The binder covers a patch of helices and neighbouring loops on its target, a fungal AP complex mu/sigma subunit domain-containing protein. The patch takes in both ends of the target sequence, which may represent just one domain of the protein.

Target: MISAFFIFNQKGEVLISRLYRTDLKRSIADVFRIQVISNSDVRSPIITLGSTSFFHVRVNNVYLMAVTKNNANAALVFEFIYKFMNIARSYFGKVDEESVRNNFVLIYELIDGKQPF

Starting binder, a 125-residue nanobody: QVQLQESGGGLVQAGGSLRLSCAASGRTSANIRTGWFRKAPGKEREFVAAINYIIGTIYYADSVKGRFAFSRDNAKNTVYLQMNSLKPEDTAVYYCVALSIRPISGGTFELTDYWGQGTQVTVSS

The two are predicted to dock like this:
Amino acid sequence: MISAFFIFNQKGEVLISRLYRTDLKRSIADVFRIQVISNSDVRSPIITLGSTSFFHVRVNNVYLMAVTKNNANAALVFEFIYKFMNIARSYFGKVDEESVRNNFVLIYELIDGKQPF
Amino acid sequence: QVQLQESGGGLVQAGGSLRLSCAASGRTSANIRTGWFRKAPGKEREFVAAINYIIGTIYYADSVKGRFAFSRDNAKNTVYLQMNSLKPEDTAVYYCVALSIRPISGGTFELTDYWGQGTQVTVSS
Repeated sequence: MISAFFIFNQKGEVLISRLYRTDLKRSIADVFRIQVISNSDVRSPIITLGSTSFFHVRVNNVYLMAVTKNNANAALVFEFIYKFMNIARSYFGKVDEESVRNNFVLIYELIDGKQPF
Repeated sequence: QVQLQESGGGLVQAGGSLRLSCAASGRTSANIRTGWFRKAPGKEREFVAAINYIIGTIYYADSVKGRFAFSRDNAKNTVYLQMNSLKPEDTAVYYCVALSIRPISGGTFELTDYWGQGTQVTVSS
């Protein structure tokens, strides 16, 4: 289960932010900006700091990131990111900053976790 | 556009187990939620269990937590409900439900729910 989901632009600005845990702060997004976007040497799609893992995928000019706690199954986490991407592509064709900004309502509906239905 | 076929219902004694299956066909790639509701005579439809396919969260109604286990096989487009420690109160028609999302013009979307025909579960005392 993911604890948060983010979409960033190339500059590291947050376009989409959804936190699923009350003990997780939005400032966790700064970890990604510093560790991945500002660090050109990053090659791993997963960054682990303590009990927290950051799964990231670059698509065009945006970054998708899922945050997990306690060694979540990496294959399952990437499966969720790619499910999101497949649905998003079917609706607005291309997953990039422009498409994300134009489709906030759809994106927040897709990633809502408050209700089972 | 989406067809759901439940199976695995039947008659079982209290304390017993059953496993329900729901096979999805059609345009299943747009399904964002899949799960189970149940309807007992004289009662309203009741949520049982579901998965959010985007974030991977599995939800249970309080009345079934610890007794029912939701699982999926994405390769078969099938979800399962393992029902253990069954009680007479679990007697109902169980429906598989999928919530599908589709685009409409103007950059907006529609949410549509699809329902199976239901499978009877009867728990004898």

All structures and binding effects here are model predictions, and experiments might show otherwise. Residues are numbered sequentially along each chain, with no antibody numbering scheme. Edits are always to the binder, and each mutant is made from and compared with the incumbent, the best design so far.

## Mutant 1

The starting design has no reliable pose, so Thr57 in CDR2 and Pro103 in CDR3 have no known partners. What does T57I + P103F do?

The pair is predicted to strengthen binding and becomes the incumbent. Ile57 rests against the target's Tyr20 and Phe103 against its Tyr91. Either nonpolar side chain could help anchor the binder by covering an aromatic ring.

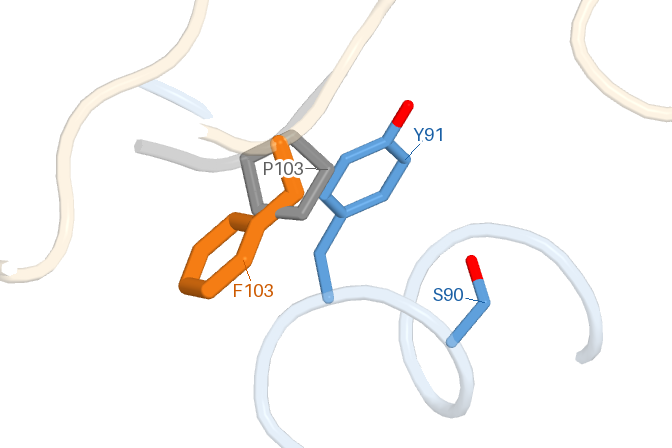
P103F near target Ser90 and Tyr91, with the old side chain gray, the new one orange and target residues blue, as in all close-ups. Only one of the repeated predictions is pictured each time, with dashes for its possible hydrogen bonds; the description keeps to bonds found in a majority of the models.

## Mutant 2

Asn31 in CDR1 makes a backbone hydrogen bond with target Lys83, and Asn52 in CDR2 bonds to the backbone of target Asp112. How does N31I + N52S fare?

It is expected to hurt badly, and no dependable pose remains. Serine may be too short to make Asn52's bond, though Ile31 could also be responsible.

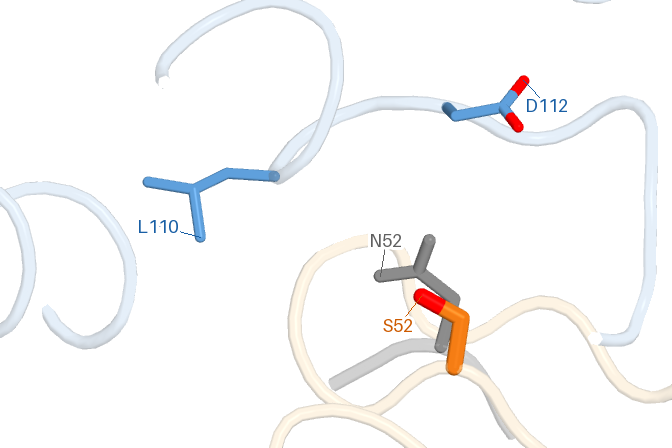
N52S beside target Leu110 and Asp112.

## Mutant 3

In CDR2, Gly56 grazes target Met1 and Phe80, while Tyr59 bonds to the backbone of target Gly113 and lies along Gly113, Gln115 and Pro116. What follows from G56S + Y59H?

Binding is predicted to weaken sharply, leaving the binder's placement uncertain. Histidine probably cannot match tyrosine's reach along this loop, but the serine's effect is not separated.

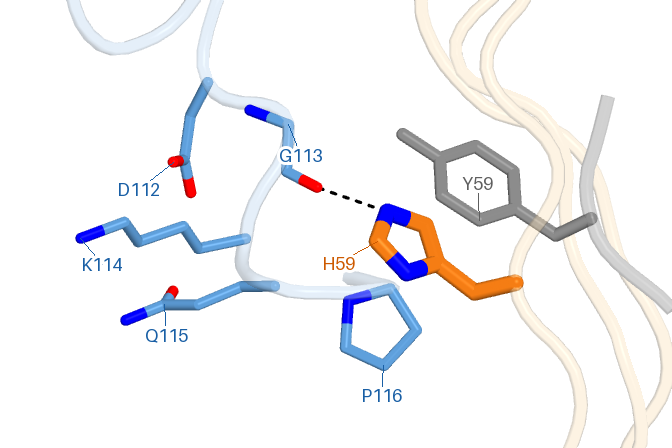
Y59H with target residues Asp112 through Pro116.

## Mutant 4

Ile55 in CDR2 nestles against target Ile2, Tyr20 and Ile111, and the binder's Leu111 in CDR3 leans on target Glu109. What is the effect of I55L + L111A?

The mutant is expected to hurt, and its pose is unreliable. Leucine branches differently from isoleucine and may fit less well, while alanine offers less surface to Glu109.

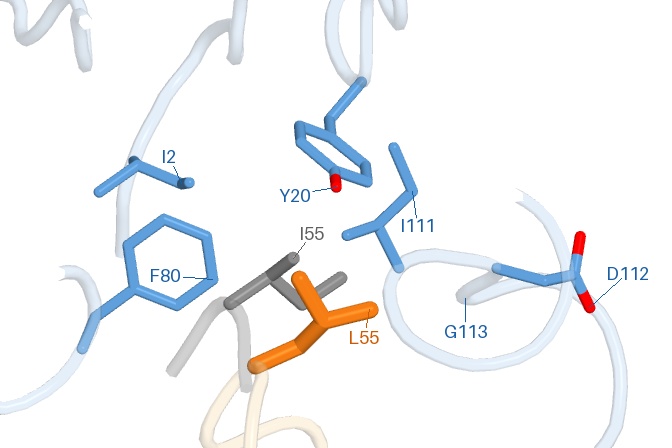
I55L among target Ile2, Tyr20, Phe80, Ile111, Asp112 and Gly113.

## Mutant 5

Gly35 in CDR1 brushes target Phe117. Ile101 in CDR3 contacts target Tyr91 and shares a backbone hydrogen bond with it. Where does G35R + I101V lead?

The prediction is much weaker binding, with no settled pose. Arginine may not fit where glycine sits, and valine may cover less of the target.

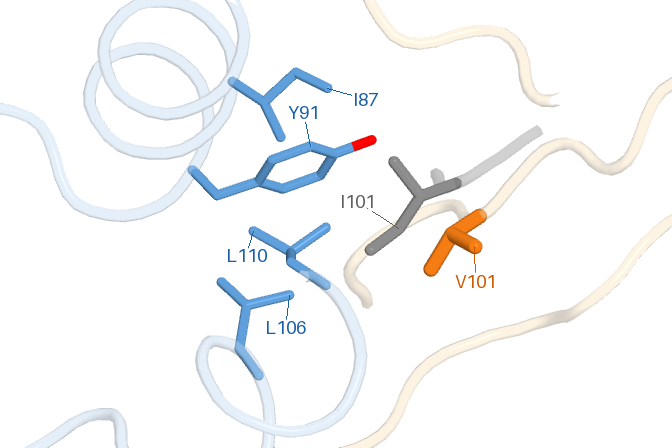
I101V, laid onto the incumbent's pose, with target Ile87, Tyr91, Leu106 and Leu110.

## Mutant 6

Gly56 lies at the edge of target Met1 and Phe80, and Ile57 sits against target Tyr20. What happens with G56D + I57T?

This pair is predicted to weaken binding greatly, and the pose becomes uncertain. Restoring threonine presumably gives up nonpolar contact with Tyr20, but a charge beside greasy residues could be just as costly.

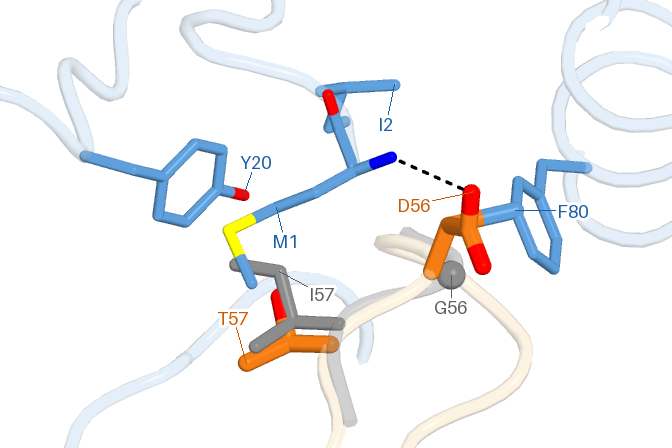
G56D + I57T near target Met1, Ile2, Tyr20 and Phe80.

## Mutant 7

Thr34 in CDR1 skims target Phe117, and Leu99 in CDR3 presses against it. What does T34S + L99R bring?

It is expected to help, and it becomes the incumbent. Ser34 and Arg99 keep the same partner, so the contacts do not explain the gain. Arginine's positive charge might interact favorably with the aromatic ring.

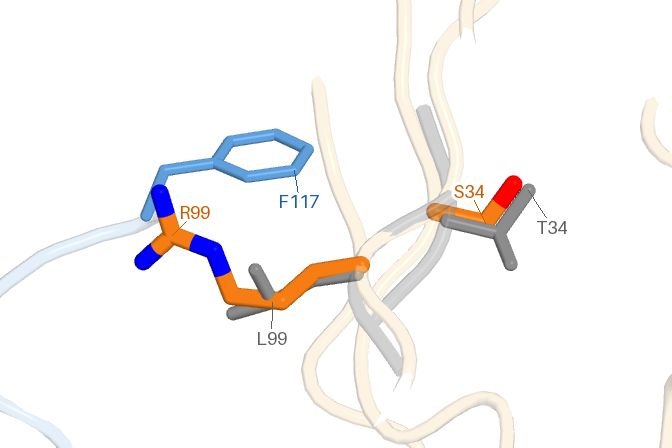
T34S + L99R around target Phe117.

## Mutant 8

Gly35 is just within reach of target Phe117, and Phe103 now lies against target Ile87, Ser90, Tyr91 and Leu106. How does G35I + F103W compare?

A large loss of binding is predicted, and no trustworthy pose emerges. Both edits add bulk, so crowding is plausible at either site.

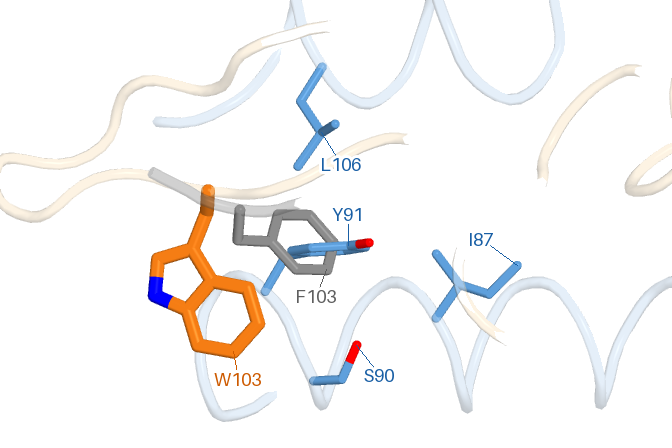
F103W with target Ile87, Ser90, Tyr91 and Leu106.

## Mutant 9

Tyr53 in CDR2 lightly touches target Phe80 and Lys83, while Phe103 spans target Ile87, Ser90, Tyr91 and Leu106. What comes of Y53H + F103L?

The mutant is predicted to weaken binding. His53 grazes only Lys83 and Leu103 keeps only Tyr91, although the binder's Ile101 settles against target Leu106. Leucine seems too small to cover what phenylalanine does.

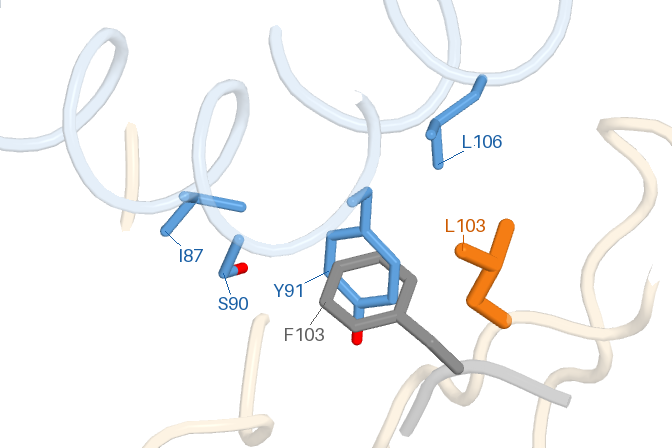
F103L with target Ile87, Ser90, Tyr91 and Leu106.

## Mutant 10

In CDR2, Ala50 contacts target Phe117, and Gly56 skirts target Met1 and Phe80. What does A50V + G56T change?

Predicted binding stays about level, and the incumbent stands. Val50 still meets Phe117, while Thr56 has no steady partner. Gains and losses elsewhere may cancel: the binder's Arg33, for example, forms a salt bridge with target Glu109 but loses its bond to the backbone of target Pro116. Position 56 apparently need not be glycine.

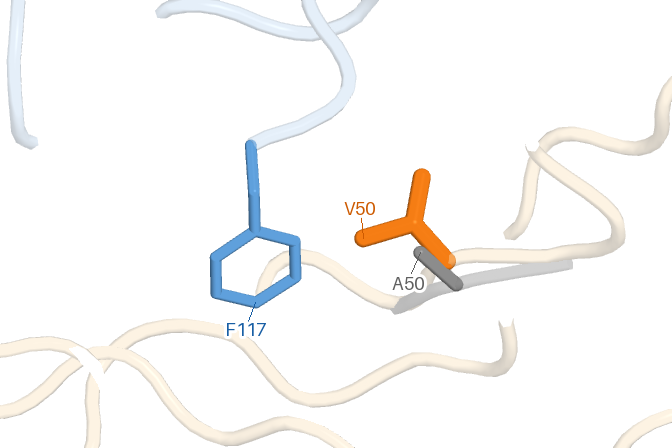
A50V beside target Phe117, with the incumbent laid onto the new pose.

## Mutant 11

In CDR3, Thr108 makes a backbone hydrogen bond with target Tyr91, and Phe109 covers target Val105, Leu106 and Glu109. How does T108Y + F109S turn out?

These edits are expected to hurt. Tyr108 only brushes target Asn102 and Asn103, Ser109 bonds to the backbone of Tyr91, and contacts shift in the binder's other loops. The new bond probably cannot repay the loss of a ring over nonpolar surface.

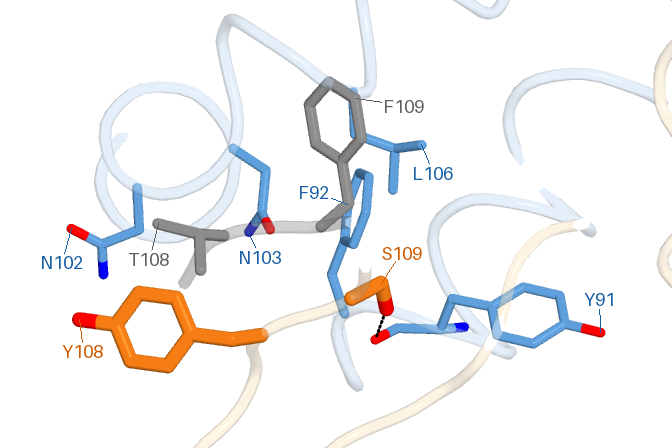
T108Y + F109S with target Tyr91, Phe92, Asn102, Asn103 and Leu106, the incumbent laid onto the new pose.

## Mutant 12

Ser34 has slight contact with target Phe117, and Arg99 lies against it. What is the result of S34L + R99W?

Binding is predicted to weaken severely, and the pose is no longer credible. The space around Phe117 may be too tight for one or both bulkier side chains.

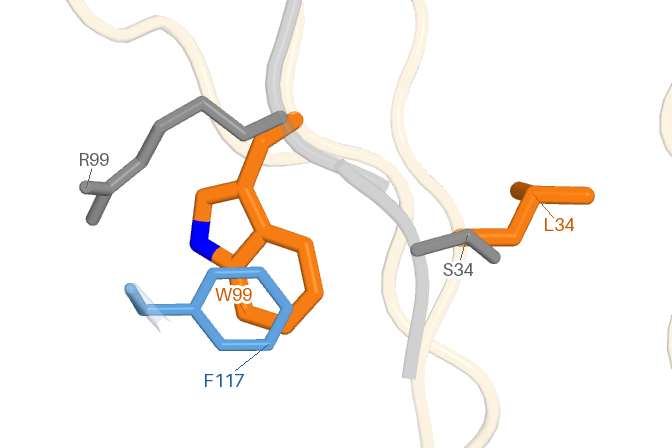
S34L + R99W, laid onto the incumbent's pose, near target Phe117.

## Mutant 13

Ile55 meets target Ile2, Tyr20 and Ile111, while Ile101 now only grazes target Leu106 and Leu110. What does I55V + I101M do?

The pair is expected to hurt. Val55 keeps the same partners, and Met101 contacts target Tyr91, Leu106, Glu109 and Leu110, with a backbone hydrogen bond to Tyr91. However, the binder's Ser29 loses its bond with target Lys83, and Phe103 leaves target Ser90. Methionine may displace its neighbours, or valine may fill its site less well. Added contacts alone do not make a better design.

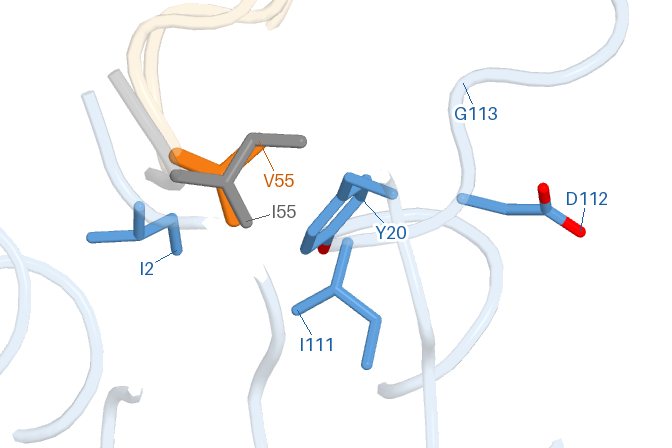
I55V with target Ile2, Tyr20, Ile111, Asp112 and Gly113.

## Mutant 14

Ser29 in CDR1 has a backbone hydrogen bond with target Lys83, and Tyr53 skims target Phe80 and Lys83. How does S29A + Y53V fare?

Little change in binding is predicted, so the incumbent stays. Ala29 keeps the bond, which evidently needs no serine hydroxyl, and Val53 still brushes Lys83. The ring at 53 seems dispensable, which points toward F103L as the cost in mutant 9.

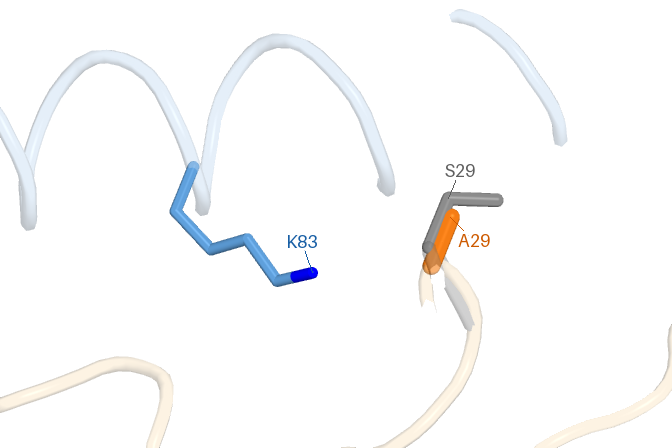
S29A beside target Lys83.

## Mutant 15

Ile54 in CDR2 rests on target Lys83, Phe84 and Leu110, and Ile55 on target Ile2, Tyr20 and Ile111. What follows from I54A + I55Y?

This mutant is expected to hurt greatly and cannot be placed with confidence. Alanine likely leaves a gap, while tyrosine may overfill the adjacent site.

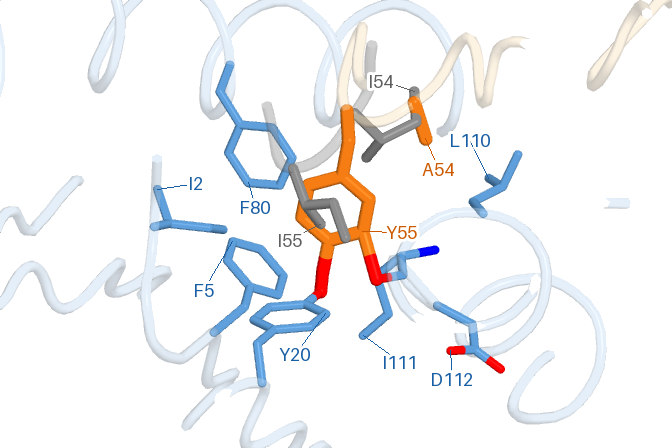
I54A + I55Y with target Ile2, Phe5, Tyr20, Phe80, Leu110, Ile111 and Asp112.

## Mutant 16

Arg33 in CDR1 bonds to the backbone of target Pro116 and lies against target Phe117. Ile101 lightly touches target Leu106 and Leu110. What about R33E + I101L?

Much weaker binding is predicted. Glu33 contacts Pro116 and Phe117 without the hydrogen bond, Leu101 grazes target Ile87 and Leu106, and the binder's Asn52 loses its bond to target Asp112. The charge reversal is the likelier cause, since glutamate cannot donate to a backbone carbonyl and may be repelled by target Glu109 and Asp112.

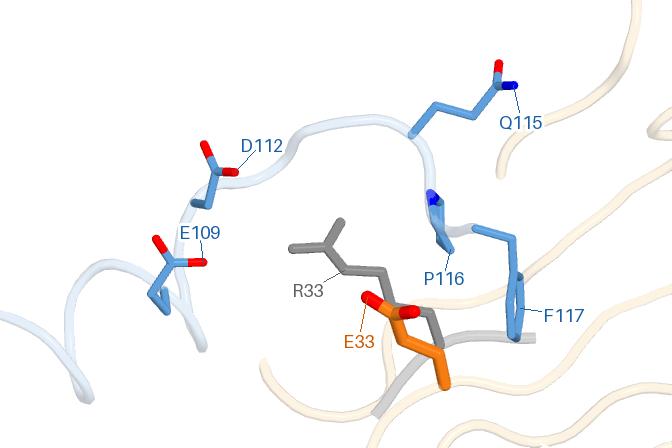
R33E with target Glu109, Asp112, Gln115, Pro116 and Phe117.

## Mutant 17

Ile55 sits among target Ile2, Tyr20 and Ile111, with Gly56 just reaching target Met1 and Phe80. Where does I55E + G56D lead?

It is predicted to weaken binding drastically, with no convincing pose. Placing carboxylates against this nonpolar patch probably strips them of water without offering a partner in return.

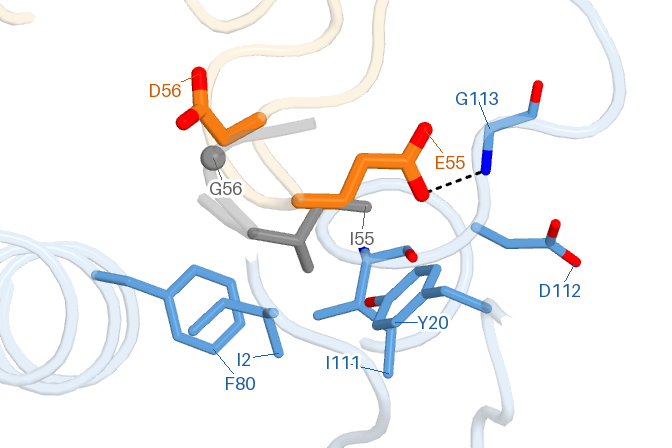
I55E + G56D with target Ile2, Tyr20, Phe80, Ile111, Asp112 and Gly113.

## Mutant 18

Asn31 shares a backbone hydrogen bond with target Lys83, and Tyr53 brushes target Phe80 and Lys83. What is the effect of N31T + Y53D?

The pair is predicted to strengthen binding greatly and becomes the incumbent. Thr31 and Asp53 keep the old contacts. The binder's Arg33 gains a bond to the backbone of target Leu110, while Ile55 loses target Ile2. Aspartate may be attracted to Lys83, but no salt bridge appears, and neither edit is tested alone.

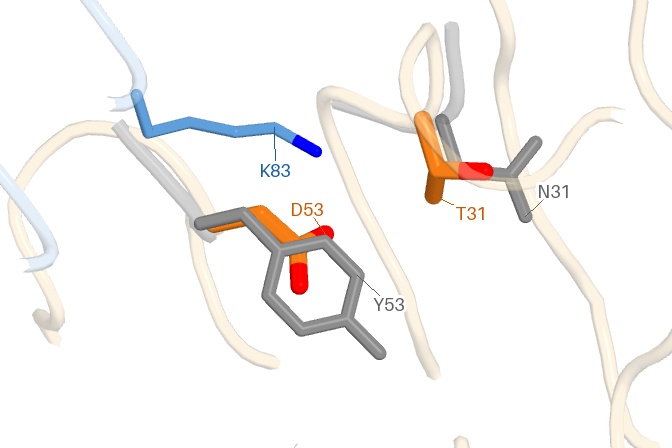
N31T + Y53D around target Lys83.

## The overall best design

Mutant 18 is the best design, carrying N31T + T34S + Y53D + T57I + L99R + P103F. It has a confidently modelled interface and is predicted to bind far more strongly than the start.

Its sequence: QVQLQESGGGLVQAGGSLRLSCAASGRTSATIRSGWFRKAPGKEREFVAAINDIIGIIYYADSVKGRFAFSRDNAKNTVYLQMNSLKPEDTAVYYCVARSIRFISGGTFELTDYWGQGTQVTVSS

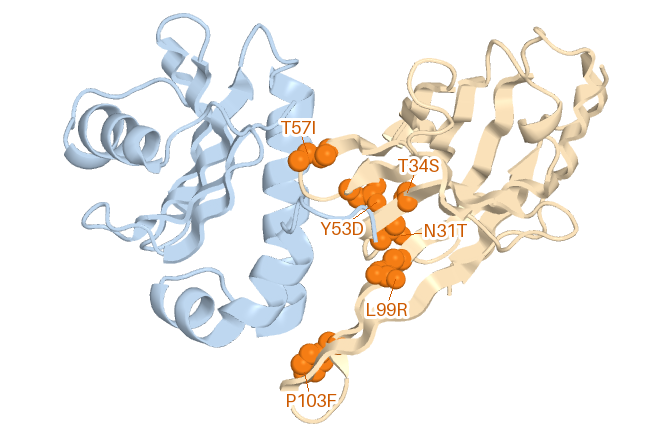
The whole final complex, with the target pale blue, the binder pale orange and side chains that differ from the start as orange spheres.

## What this target wants

The predictions favor well-fitted nonpolar side chains on the target's hydrophobic patches. In CDR2, that means Ile54 against target Lys83, Phe84 and Leu110, Ile55 against target Tyr20 and Ile111, and Ile57 against Tyr20. In CDR3, it means Phe103 on target Tyr91, and Phe109 across target Tyr91, Val105, Leu106 and Glu109.

They also favor hydrogen-bond donors that reach the target's backbone: Arg33 to Glu109, Leu110 and Pro116, Asn52 to Leu110 and Asp112, and Tyr59 to Gly113. Target Lys83 takes backbone bonds from binder positions 29 and 31, and the best design pairs Thr31 with an acidic residue at 53. Target Phe117 is surrounded by the binder's Arg33, Ala50, Val97, Arg99 and framework Phe37, with small residues preferred at 34 and 35.

The predictions disfavor bulk at binder positions 34 and 35, acidic residues at 33, 55 and 56, and replacing Ile54, Ile55, Phe103 or Phe109. Because every mutant pairs its edits, these preferences for single positions remain inferences.